Antibody Fv variants against the ribonuclease P protein component from Cytophagales

An arginine in a target loop, surrounded by acidic side chains from both antibody chains, was the most distinctive residue of the modelled site. The target was the ribonuclease P protein component from Cytophagales, and the binder was an antibody Fv. All structures and binding effects described here were computed, and only experiments could confirm them.

Target sequence: MSQTFKKYERLCHKKVIESLFDRGNPLNKSFAVYPIRVIYQKTEKEQLAPKVLFSVSKRSFKKAVDRNLLKRRLREAYRLHKSLVSNPQLNIVFLYTPRVETSYQEIEKAMVSILQRIQ

Starting Fv: VH: QVQLQQSGPRLVRPSQTLSLTCAISGDSVSSTYIEWSWIRQSPSRGLEWLGRTIYLSEWKNYYAVSVKSRITVNPDTSRNQFTLQLNSVTPEDTALYYCAREGDRDEYYQYFEYWGQGTLVTVSS VL: QSALTQPASVSGSPGQSITISCTGTSSNDIEYKEVSWYQQHPDKAPKVLLYDVSQRPSGVSSRFSGSKSGNTASLTISGLQAEDQADYHCSSDTDSVEEVFGGGTKLTVL

Binder residues carry the prefix H: (heavy chain) or L: (light chain), and target residues carry none. Numbering is sequential along each chain and follows no antibody scheme. Each candidate was made from, and compared with, the best design so far, called the incumbent.

In the starting model, that arginine, Arg23, formed salt bridges with H:Glu35, H:Glu102 and L:Glu99. CDR-H1 and CDR-H2 met the helix bearing Glu18 and Phe21, while CDR-H3 reached across strand residues to Ser57 and Arg59.

The first candidate, H:R105D/H:Y108N in CDR-H3, was predicted to weaken binding greatly. H:Arg105 had grazed Ile17, Phe21 and Leu53, and H:Tyr108 had rested against Arg23, Arg37, Ile39 and Leu95. The variant could not be placed reliably on the target. A carboxylate may have suited the nonpolar surroundings of H:105 poorly, but the effects of the two replacements could not be separated.

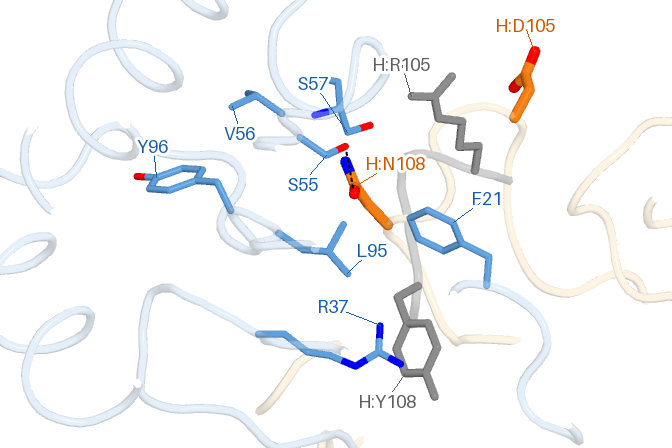
H:R105D/H:Y108N near Phe21, Arg37, Ser57 and Leu95, with old side chains in gray, new ones in orange and target residues in blue. Dashes in these pictures mark polar contacts in a single prediction; the text follows the consensus of the predictions, so the two can differ.

H:D106R, also in CDR-H3, gave a far better predicted binder and became the incumbent. The aspartate had touched Ser57, whereas the arginine lay against Phe21. A long side chain ending in a flat, positive group is a good partner for an aromatic ring, which plausibly contributed. Contacts also shifted around Arg23, which now pressed against H:Arg52 and H:Arg105, despite their like charge, instead of H:Tyr108 and H:Gln110.

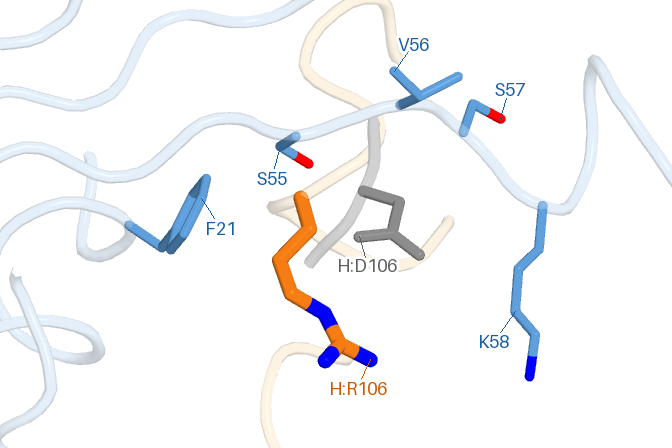
H:D106R with target Phe21 and the stretch from Ser55 to Lys58.

The calculation strongly disfavored the CDR-H2 pair H:L56K/H:S57T. H:Leu56 had leaned on Glu18 and Asp22, while H:Ser57 had touched Lys15 and hydrogen-bonded to Glu18 through both backbone and side chain. Lysine might have seemed a natural partner for the acidic residues, yet no dependable pose emerged, and either replacement could have been responsible.

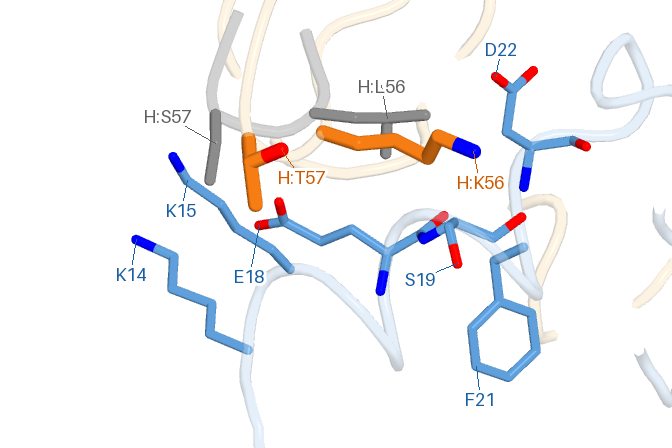
H:L56K/H:S57T overlaid on the incumbent's pose, near Lys15, Glu18 and Asp22.

H:Y33I/H:R106D was a much poorer predicted binder. H:Tyr33 in CDR-H1 had covered Glu18 and Phe21, and H:Arg106 had also contacted Phe21. The variant's placement was too uncertain to assign new contacts. Reversing the earlier gain at H:106 probably accounted for part of the loss, leaving the cost of the isoleucine unknown.

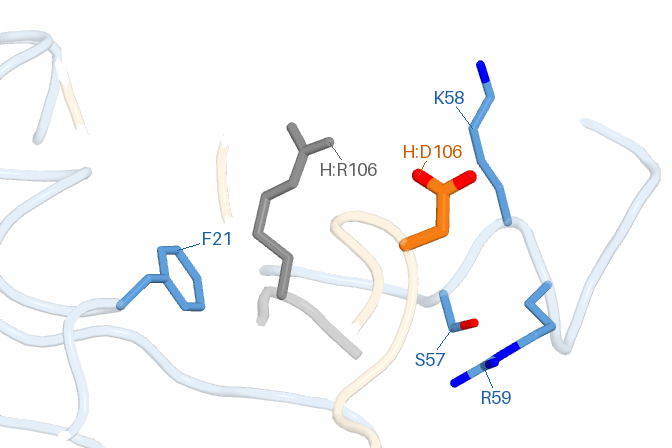
H:R106D overlaid on the incumbent's pose, with Phe21, Ser57, Lys58 and Arg59.

With H:S57Y, predicted binding was essentially unchanged, and the incumbent stayed. The tyrosine kept the Lys15 contact and the backbone hydrogen bond to Glu18, but exchanged the side-chain hydrogen bond for packing against Glu18 and Ser19. H:Lys60 also gained a salt bridge to Asp22. These gains and losses apparently balanced, suggesting that the position had room for a large residue without needing one.

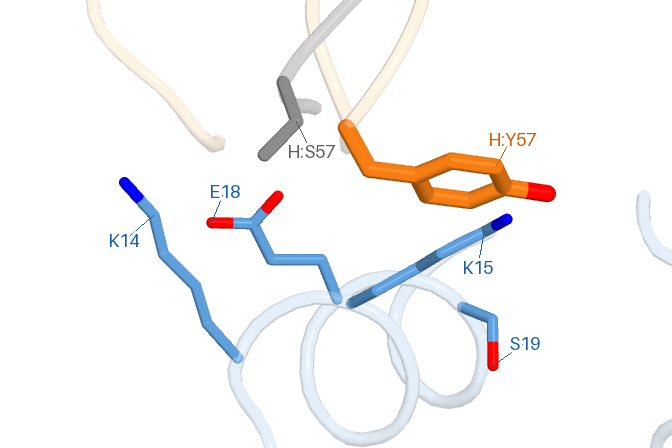
H:S57Y beside target Lys14, Lys15, Glu18 and Ser19.

The single replacement H:L56E was predicted to weaken binding sharply. It put a carboxylate where leucine had lain against Glu18 and Asp22, and no reliable complex resulted. Charge repulsion was a likely cause. Because the lysine-bearing candidate had also fared badly, loss of the leucine's nonpolar surface may have mattered as well.

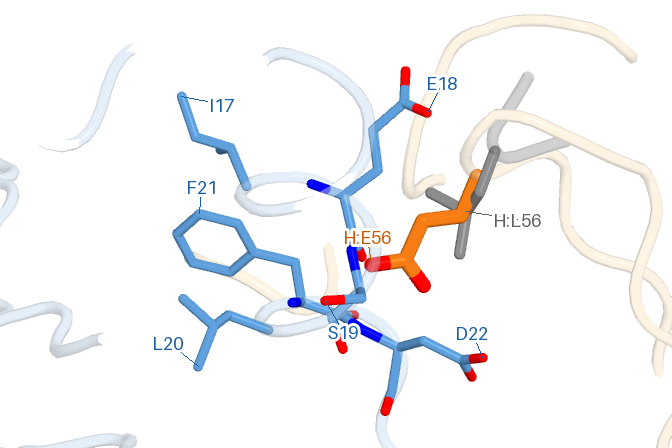
H:L56E overlaid on the incumbent's pose, alongside target residues Ile17 to Asp22.

H:E102F in CDR-H3 was favored by the calculation and carried forward. A salt bridge to Arg23 gave way to a phenyl ring set against the same residue. With H:Glu35 and L:Glu99 still supplying negative charge, Arg23 may have gained more from an aromatic face than from another carboxylate. Elsewhere, H:Arg105 picked up a hydrogen bond to Ser30 and contact with Ile39 while approaching the like-charged Arg37, and H:Glu107 lost its packing against Ser57 and Arg59.

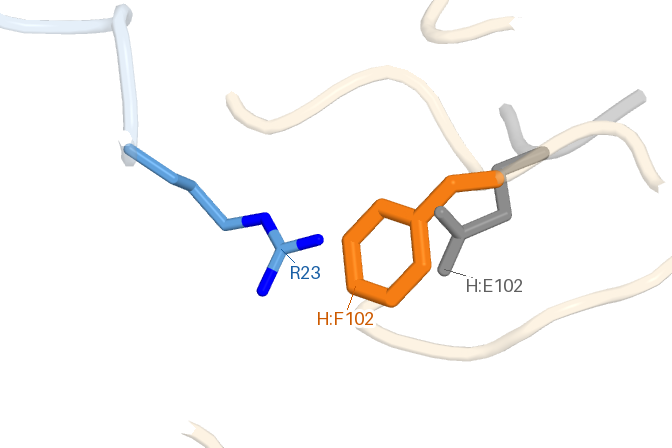
H:E102F and target Arg23.

Combining CDR-H1 and CDR-H2 replacements in H:Y33H/H:L56R produced a far poorer predicted binder. The tyrosine and leucine had together covered Glu18, Phe21 and Asp22, and the variant had no well-defined position on the target. This fitted a preference for uncharged packing at H:56, although the smaller ring at H:33 could also have been costly.

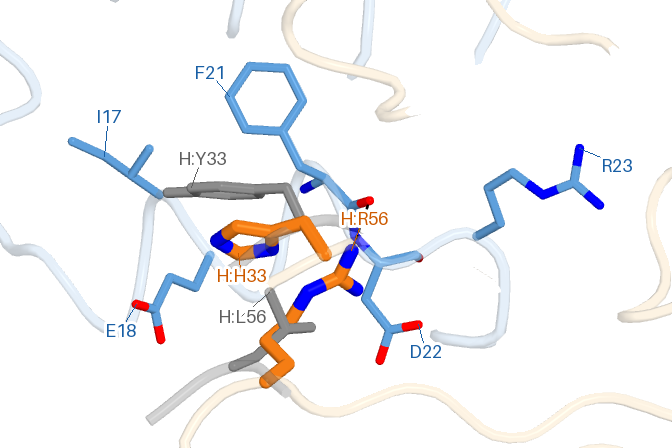
H:Y33H/H:L56R near target Glu18, Phe21, Asp22 and Arg23.

H:R105Y/H:R106L was heavily disfavored by the calculation. H:Tyr105 retained contact with Phe21 and Arg23 and added a hydrogen bond to Arg23, but lost the arginine's interactions with Ser30 and Ile39. H:Leu106 still met Phe21 and made a backbone hydrogen bond to Ser55. Since the change also removed a positive charge from beside Arg23 and Arg37, the contacts did not readily explain so large a loss.

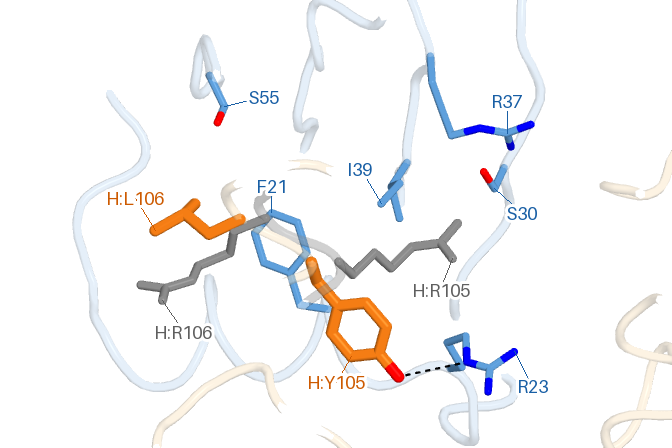
H:R105Y/H:R106L among target Phe21, Arg23, Ser30, Arg37, Ile39 and Ser55.

In CDR-L3, L:D93Y/L:E99D was predicted to strengthen binding, and both replacements joined the incumbent. The shorter L:Asp99 preserved the salt bridge to Arg23. L:93 stayed at the margin, brushing Arg23 as aspartate and Arg37 as tyrosine, while L:Val97 shifted its contact from Gly24 to Arg23. The loop may have fitted more closely around the arginine, but neither replacement could be credited alone.

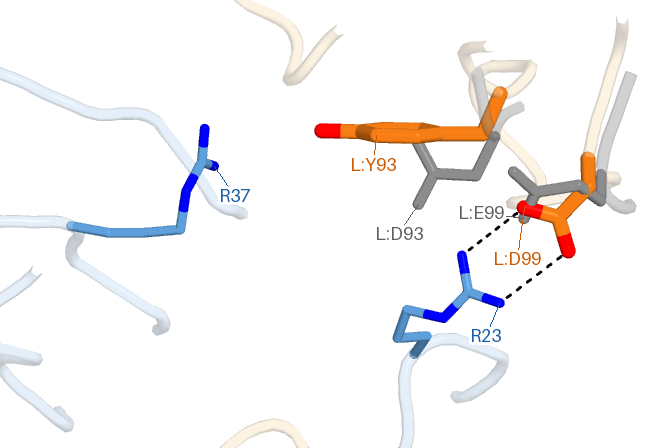
L:D93Y/L:E99D with target Arg23 and Arg37.

H:Y108N/L:Y32G was a better predicted binder and became the incumbent. H:Asn108 gave up the tyrosine's packing and hydrogen bond with Arg37, stayed against Leu95 and Thr97, and formed a hydrogen bond to the backbone of Tyr96. In CDR-L1, glycine removed glancing contacts with Phe31, Arg37 and Arg117. H:Arg105 also lost its Arg23 packing and its bond to Ser30. A small amide is well suited to pairing with strand backbone, though the gain could have come from either replacement. H:Y108N had also been in the first candidate, so that loss probably reflected H:R105D or the different background.

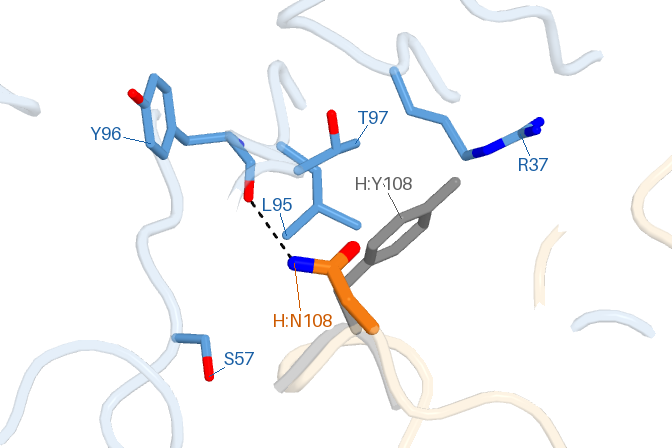
H:Y108N beside target Arg37, Leu95, Tyr96 and Thr97.

A large weakening of binding was predicted for H:Y33G/L:T94D. Glycine retained none of the tyrosine's contact with Glu18 and Phe21, while L:94 in CDR-L3 went from no persistent contact to only skimming Arg23. H:Asn108 also lost its hold on Leu95 and Tyr96, and new contacts at H:Lys60 and H:Arg105 did not compensate. Removal of the ring seemed the likelier cause, although H:Tyr33 was never replaced alone.

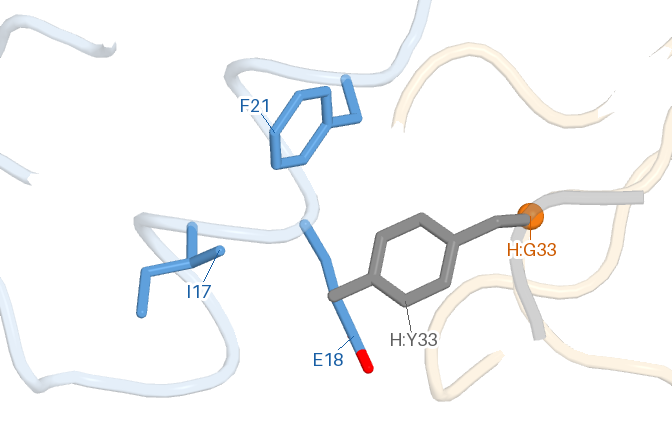
H:Y33G with target Ile17, Glu18 and Phe21.

L:V97K made no appreciable difference to predicted binding and was not retained. The valine had sat against Arg23, whereas the lysine made only faint contact with Arg23, Asn25, Pro26 and Asn28. Close packing from this CDR-L3 position therefore appeared dispensable.

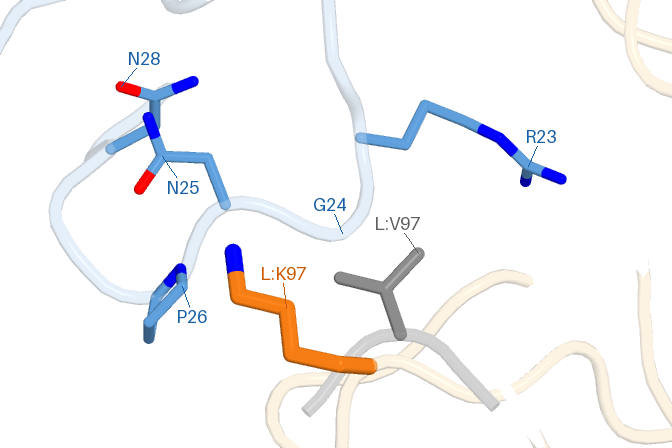
L:V97K near target Arg23, Gly24, Asn25, Pro26 and Asn28.

The calculation disfavored H:Q110E in CDR-H3. Glutamine and glutamate both lay just within reach of Arg23, and no salt bridge formed. Nearby, H:Asn108 lost contact with Leu95 and H:Tyr109 with Arg99, although H:Asn108 gained a hydrogen bond to the Thr97 backbone and H:Arg105 returned to Arg23. An unpaired charge may have unsettled the loop.

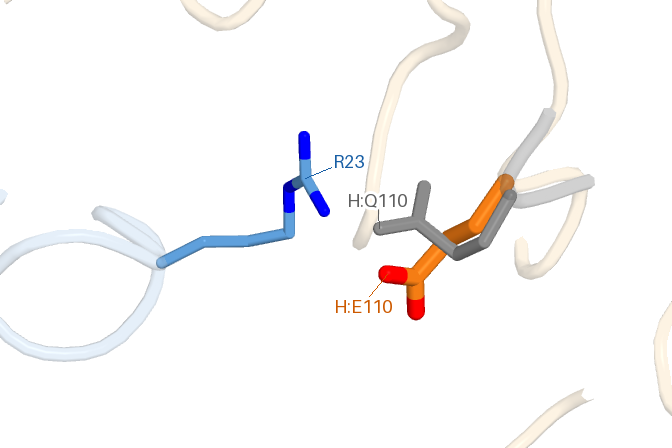
H:Q110E and target Arg23.

The best design overall carried H:E102F/H:D106R/H:Y108N/L:Y32G/L:D93Y/L:E99D. It was a far better predicted binder than the starting Fv, and its interface was modelled with confidence.

Final Fv: VH: QVQLQQSGPRLVRPSQTLSLTCAISGDSVSSTYIEWSWIRQSPSRGLEWLGRTIYLSEWKNYYAVSVKSRITVNPDTSRNQFTLQLNSVTPEDTALYYCARFGDRRENYQYFEYWGQGTLVTVSS VL: QSALTQPASVSGSPGQSITISCTGTSSNDIEGKEVSWYQQHPDKAPKVLLYDVSQRPSGVSSRFSGSKSGNTASLTISGLQAEDQADYHCSSYTDSVEDVFGGGTKLTVL

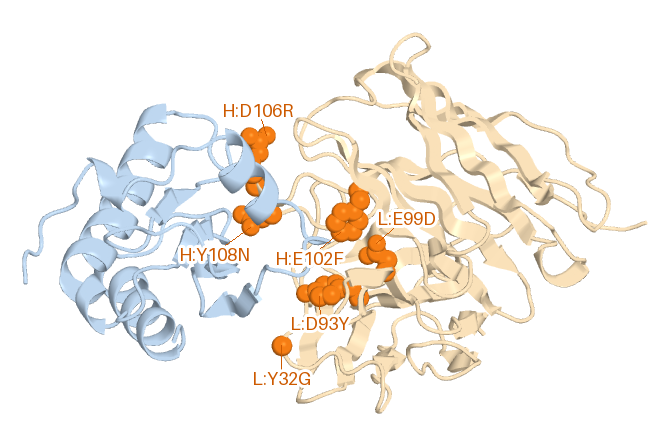
The whole final complex, with the target in pale blue, the binder in pale orange and side chains that differ from the start as orange spheres.

Taken together, the predictions favored a mixed acidic and aromatic pocket for Arg23, with salt bridges from H:Glu35 and L:Asp99 and a phenyl ring at H:102. Around Glu18, Phe21 and Asp22, they favored tyrosine at H:33, leucine at H:56 and arginines at H:105 and H:106, although the evidence for H:33 and H:105 came only from paired replacements. Polar contacts completed the preferred model: H:Asn108 with the Tyr96 backbone, H:Glu107 with Ser57 to Arg59, H:Glu113 with Arg59 and L:Glu34 with Arg37. Tyrosine at H:57 and lysine at L:97 were tolerated without benefit. The calculation disfavored candidates that put either charge at H:56, replaced H:Tyr33, removed both arginines at H:105 and H:106, or placed an acid at H:105, H:106 or H:110. An opposite charge nearby on the target was thus a poor guide by itself to which side chain the predictions would favor.